Side-chain recognition between a minibinder and a fungal cupin domain

A site built mostly from loops, with aromatic, polar and charged groups side by side, poses a mixed chemical problem: a partner must cover the nonpolar surfaces while compensating any polar group that it deprives of water. The target here, a cupin type-1 domain-containing protein from Dikarya, presented such a site to an 88-residue minibinder.

Target sequence: MSPLAPNPLSTLRVTKKQIPSYRNFPNTALHHHPLMIYHSAYPSSLTAEQVEKHLSLVGVVKPAWRFPMYRQHHYHSNTHELLVVVSGAGTLCFGGPKDEENKGRIEIDVGKGDVMLVPSGVAHAMIDDKGGFSMVGSYPVGAKNWDMCTGQDGEKTDAWETVKGVKWFEKDPIYGDDGPATNTSEDNGQ

Starting binder sequence: VEPLFKSPEEKKNFESGMSEEEIREIVRKDYPELFDENGRVNLSALKYKILSSLRLSLLVSGGLGKNYQSIMGDEELFEKKISEFFGN

Folding the sequences together gives this model.
């Protein structure tokens, strides 16, 4: 079987968003690394195993698990996270719960082949599972074991300092030497 | 909103390596609705609750040991491991 390859970078549509802090969720405010959505980065014929092999071959992130997404809003303070949809479809939320004061909050429908690069500090939750939703989750090679932060008051002092210290990508997890992660300018998708 | 740990002591105990028996006791105590009168875990209810409770998911991951995340994507294996852990 031929190795899985992502769709050509020249055809890739990318959404990049800065998300202001909301309550105890720092989102992108402390480091300004954007949430990135690589729309249909992989062909829909992918399998989870093929994705894990491809990510390992690129060598920027290490696959760690297969799981949908928790419905409780959470973030990781100590690592960035790469998520690849490998089954089904769902609606994800980034930036925290729905609130009139949370204007930077993003809801997005995702499906098989979509990739989300989630910077440390960015709150996320699954709003809806449209059927069989599952992802491969990966973390930068050398990252600490991910933590779970839920926006509680006691988290802010330590977790927010940790978020500031997480090193950004020198290479793109999907495309290697040159890709969306190596160009962090905020951009609305085409 | 459910906290991940009920106290700083619980957090410290979990991070130091809570035993499987301790975890089972906590899950049975804190989520009694997941178990029937014979003490058997309702697998469908557990799977649903895990998505809505980070605390429950964390406790289960501690009980299954390392590689918990790698078996979560294999529903049949996950259900087998859960049944073995709770004694179904």

All structures and binding outcomes were predicted by computer, and none was measured. At the outset, binder Leu51 and Met72 lay against target Phe67, while binder Leu54 and Ser57 met target Tyr70. Each candidate was compared with the parent sequence, meaning the best design up to that point, and mutations were carried forward only where stated.

1. The mutation considered here is L51W, and predicted binding worsened greatly. Binder Leu51, in helix 3, had rested on target Phe67 and shared a backbone hydrogen bond with target Arg71. The candidate could not be placed reliably on the target, so it can only be inferred that the indole did not suit the space leucine had occupied.

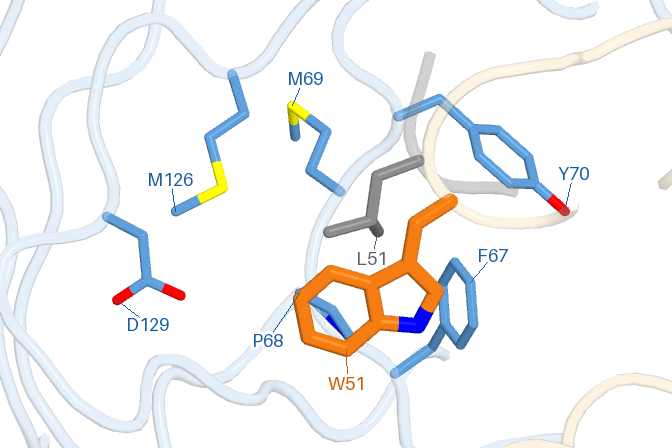
L51W is shown with the old side chain in gray, the new one in orange, and target residues including Phe67, Pro68 and Tyr70 in blue. Each close-up shows one of several predicted models, with close polar atoms joined by dashes; the text follows the consensus of the predictions, so the two can differ.

2. For binding to the target, L4M was predicted to be harmful. Leu4, in a binder loop, had lain against target Met148 and Thr150, whereas methionine gave no trustworthy bound arrangement. Since both residues are nonpolar, leucine's branched, less flexible shape may have mattered.

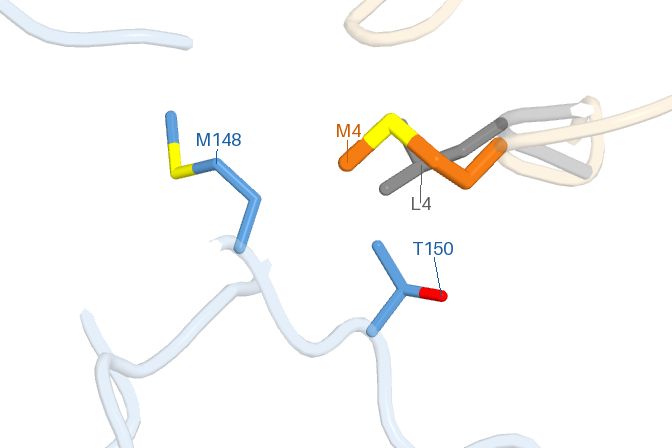
L4M is shown beside target Met148 and Thr150.

3. With L51Y+G73W, the binder was expected to hold the target far less avidly. Binder Leu51 had engaged target Phe67 and Arg71, while binder Gly73 had only grazed target Arg66. The new complex was too uncertain to interpret. An aromatic ring at position 51 was again suspect, although either mutation could have been responsible.

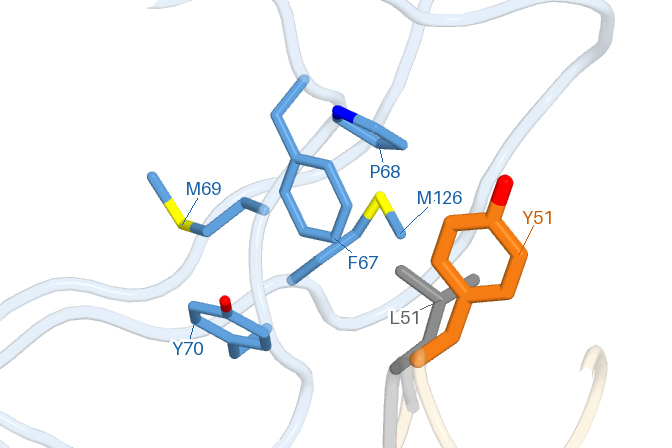
L51Y is shown among target Phe67, Pro68, Met69, Tyr70 and Met126.

4. In the case of Q69A, computed binding worsened. Gln69, in a binder loop, had leaned on target Trp65 and Trp146, and no dependable complex emerged with alanine. Shortening the side chain to a methyl group probably removed surface that had covered these aromatic rings.

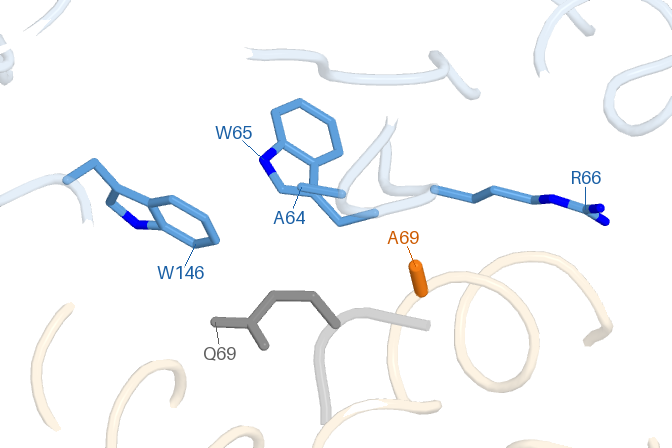
Q69A is shown with target Ala64, Trp65, Arg66 and Trp146.

5. For predicted binding, S52D was highly beneficial. Ser52, in binder helix 3, had scarcely reached target Arg71 and Gln72, but aspartate formed a salt bridge with Arg71. Pairing a carboxylate with the positive guanidinium group plausibly outweighed the loss of contact between binder Gln69 and target Trp146. This candidate became the parent sequence.

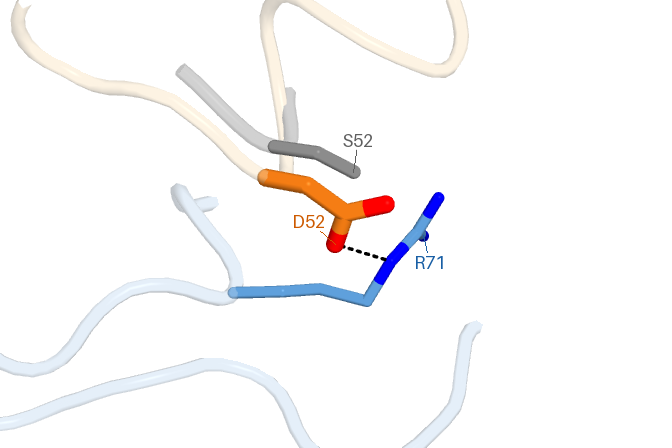
S52D is shown beside target Arg71.

6. With Y48E, the modelled binder gripped the target more avidly. Binder Tyr48 had only brushed target Arg71, whereas glutamate made a salt bridge to it. Lying about one helical turn from binder Asp52, Glu48 could approach the same arginine from the same face, apparently reinforcing the attraction. The mutation was retained.

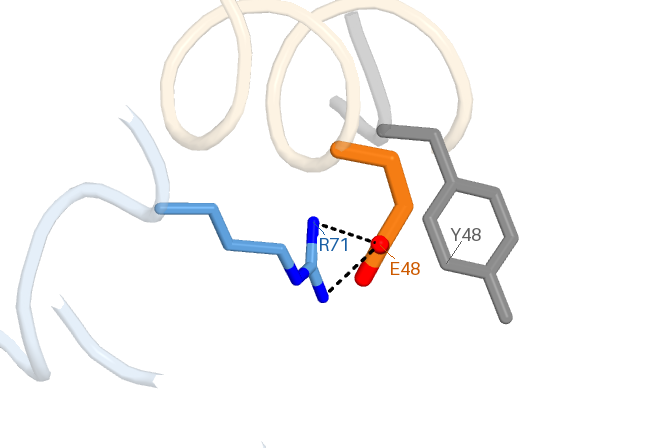
Y48E is shown with target Arg71.

7. The consequence of E2H+G62K was an improvement in predicted binding. Binder Glu2 had made a backbone hydrogen bond to target Gln72, and His2 kept it while adding one to target Gln152. Binder position 62 made no lasting contact as either glycine or lysine. Elsewhere, binder Tyr68, Gln69 and Met72 settled against target Phe67, Tyr70 and Pro68, respectively. Neither mutation could be credited alone, and both entered the parent sequence.

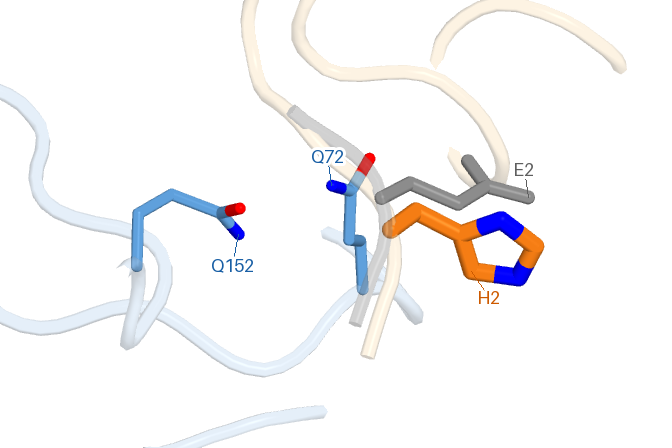
E2H is shown near target Gln72 and Gln152.

8. For binding to the target, D52T was computed to be very harmful. Binder Thr52 still touched target Arg71 but, being neutral, could not replace the salt bridge of Asp52. Binder Glu48 also lost its bridge, binder Leu51 its packing against that arginine, and binder Tyr68 its contact with target Phe67. Although binder Gln69 regained target Trp146, the losses suggested that aspartate had helped organize its surroundings.

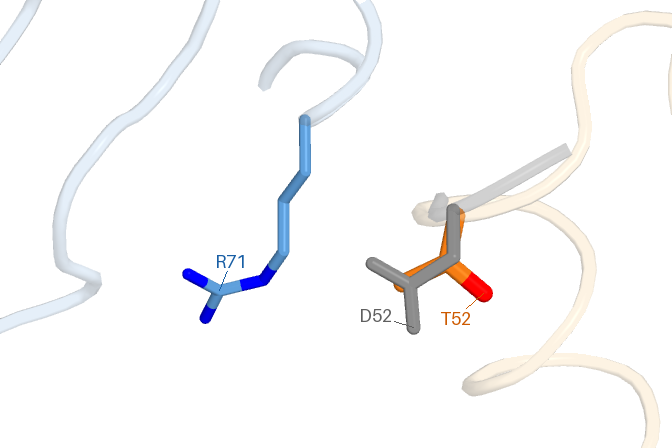
D52T is shown next to target Arg71.

9. With V1M+L54P, the binder was predicted to bind less avidly. Leu54, in binder helix 4, had nestled among target Tyr70, Gln72, His74 and Met148, with a backbone hydrogen bond to Gln72. Proline, which has less reach and no amide hydrogen, kept only the packing against Tyr70 and Gln72. Binder residue 1 shifted from target Gly151 to Phe25, and binder Gln69 gained a backbone hydrogen bond with target Arg66. Proline seemed the likelier cause, but it was not tested alone.

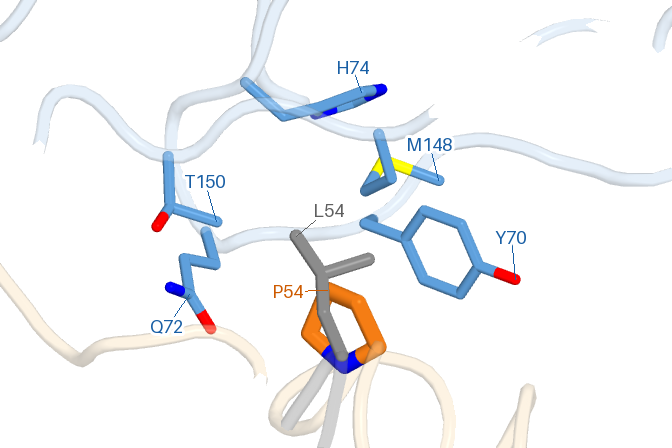
L54P is shown among target Tyr70, Gln72, His74, Met148 and Thr150.

10. As for N67I, predicted binding held roughly steady. This binder loop residue lay against target Trp146 as both asparagine and isoleucine, so a more hydrophobic surface there appeared to offer little. The parent sequence was kept.

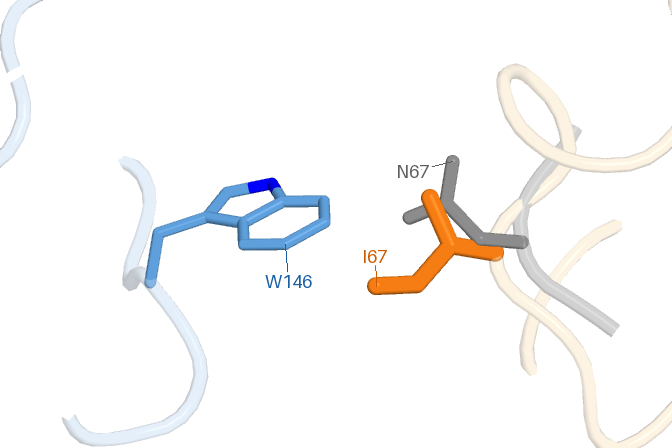
N67I is shown beside target Trp146.

11. For modelled affinity, L51M was severely harmful. Like leucine, binder Met51 contacted target Phe67, Pro68 and Arg71 and made the backbone hydrogen bond, and it even reached target Met69. However, binder Leu4 parted from target Thr150, and binder Met72 from target Pro68. These changes did not readily explain so large an effect, though a need for leucine's shape would fit every replacement tried here.

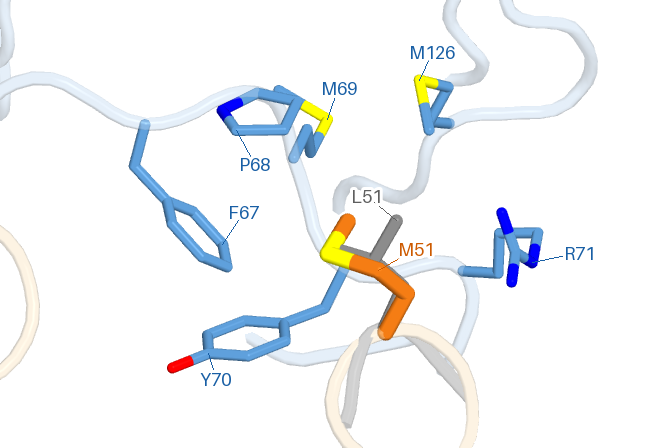
L51M is shown with target residues including Phe67, Pro68, Met69 and Arg71.

12. With D52P, the binder was expected to engage the target far less avidly. No credible bound structure was obtained. Proline removed the charge that had paired binder Asp52 with target Arg71, as threonine had, and may also have distorted helix 3.

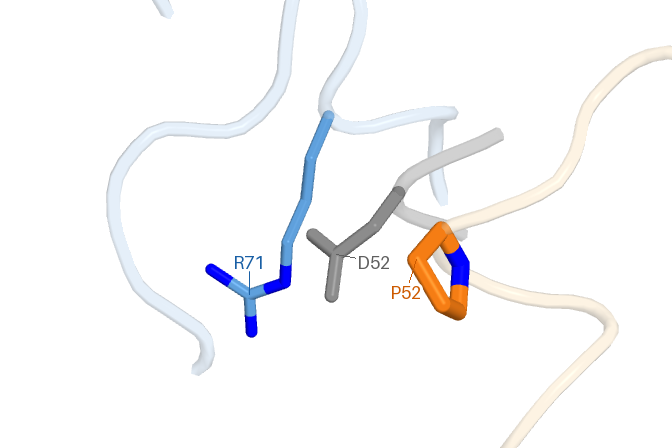
D52P is shown near target Arg71.

13. When the mutation was E48K, computed binding declined. The salt bridge from binder Glu48 to target Arg71 disappeared, lysine found no stable partner on the target, and binder Leu51 ceased to pack against the arginine. A positive side chain was presumably ill suited to this positive neighbourhood.

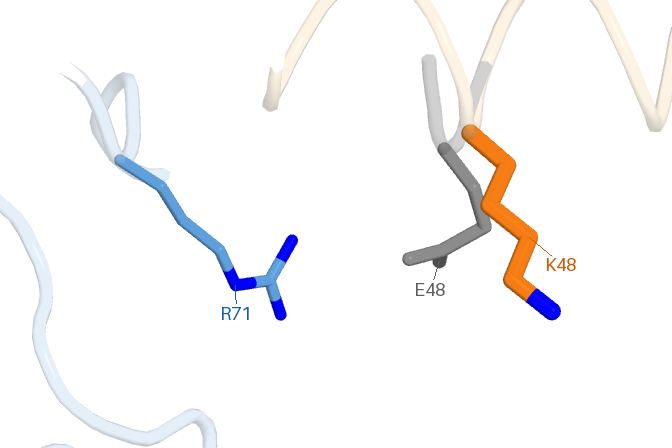
E48K is shown beside target Arg71.

14. For predicted binding, H2E+E48K was detrimental. Binder Lys48 again lacked the bridge to target Arg71, while binder Glu2 kept the backbone hydrogen bond to target Gln72 but not that to Gln152. Binder Val1, Leu51 and Met72 lost some packing, although binder Gln69 recovered target Trp146. Because E48K had been unfavorable alone, the part played by H2E remained unclear.

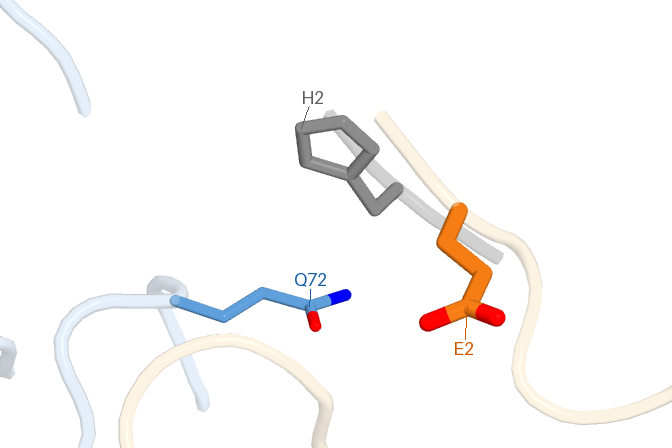
H2E is shown with target Gln72.

15. With H2T+Q69L, the binder was predicted to bind much as before. Binder Thr2 preserved the backbone hydrogen bonds to target Gln72 and Gln152, which therefore did not require histidine. Binder Leu69 still covered target Trp65 and Phe67 but left Tyr70, and binder Met72 left target Pro68. Unlike alanine, leucine may have been large enough to stand in for glutamine. Neither mutation was retained.

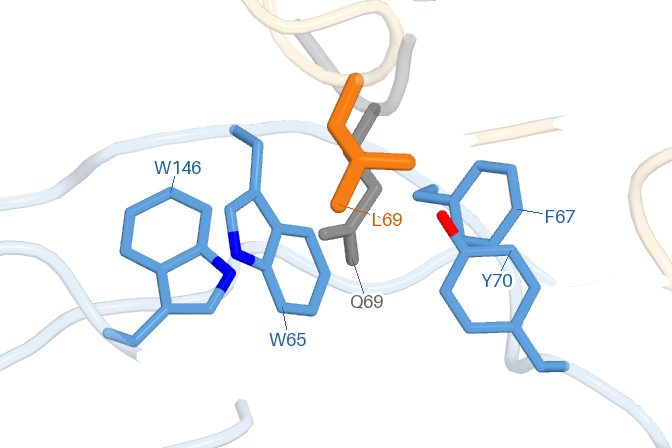
Q69L is shown among target Trp65, Phe67, Tyr70 and Trp146.

16. The mutation at issue here is Y68V, and predicted binding improved. Tyr68, in a binder loop, had rested on target Phe67, whereas valine only skimmed target Tyr70, and binder Met72 lost its contact with target Pro68. The contacts did not account for the gain. This candidate became the parent sequence.

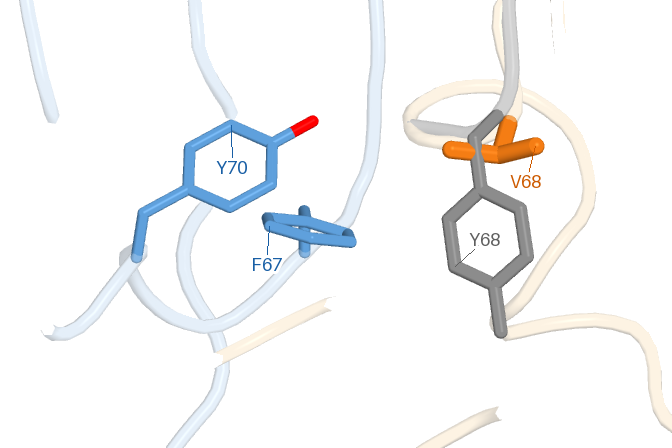
Y68V is shown near target Phe67 and Tyr70.

The best design overall carried E2H+Y48E+S52D+G62K+Y68V. Its interface was modelled with confidence, and its predicted binding was far better than that of the starting binder.

Final binder sequence: VHPLFKSPEEKKNFESGMSEEEIREIVRKDYPELFDENGRVNLSALKEKILDSLRLSLLVSKGLGKNVQSIMGDEELFEKKISEFFGN

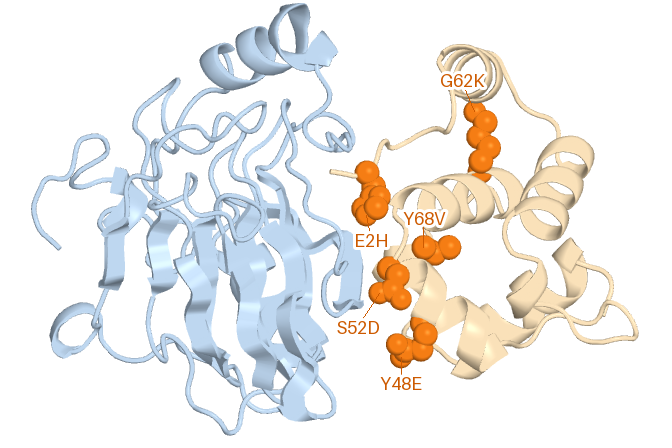
The whole final complex is shown with the target in pale blue, the binder in pale orange, and the side chains that differ from the start as orange spheres.

Taken together, the predictions favored acidic side chains at binder positions 48 and 52, paired with target Arg71, beside a closely fitted nonpolar patch. In that patch, binder Leu51 lay against target Phe67, Pro68 and Arg71, and binder Leu54 against target Tyr70, Gln72, His74 and Met148, each supported by backbone hydrogen bonding. Binder Ser57, hydrogen-bonded to target Tyr70, and binder Met72, resting on target Phe67, also belonged to the interface but were never varied.

In the binder's loops, the predictions preferred leucine to methionine at position 4 and valine to tyrosine at 68. Position 69 appeared to need enough bulk to cover the target's aromatic rings, while positions 2 and 67 seemed more permissive. The predictions argued against removing the negative charge at 52, reversing it at 48, replacing Leu51 with methionine or an aromatic residue, trimming position 69 to alanine and, less certainly, placing proline at 54.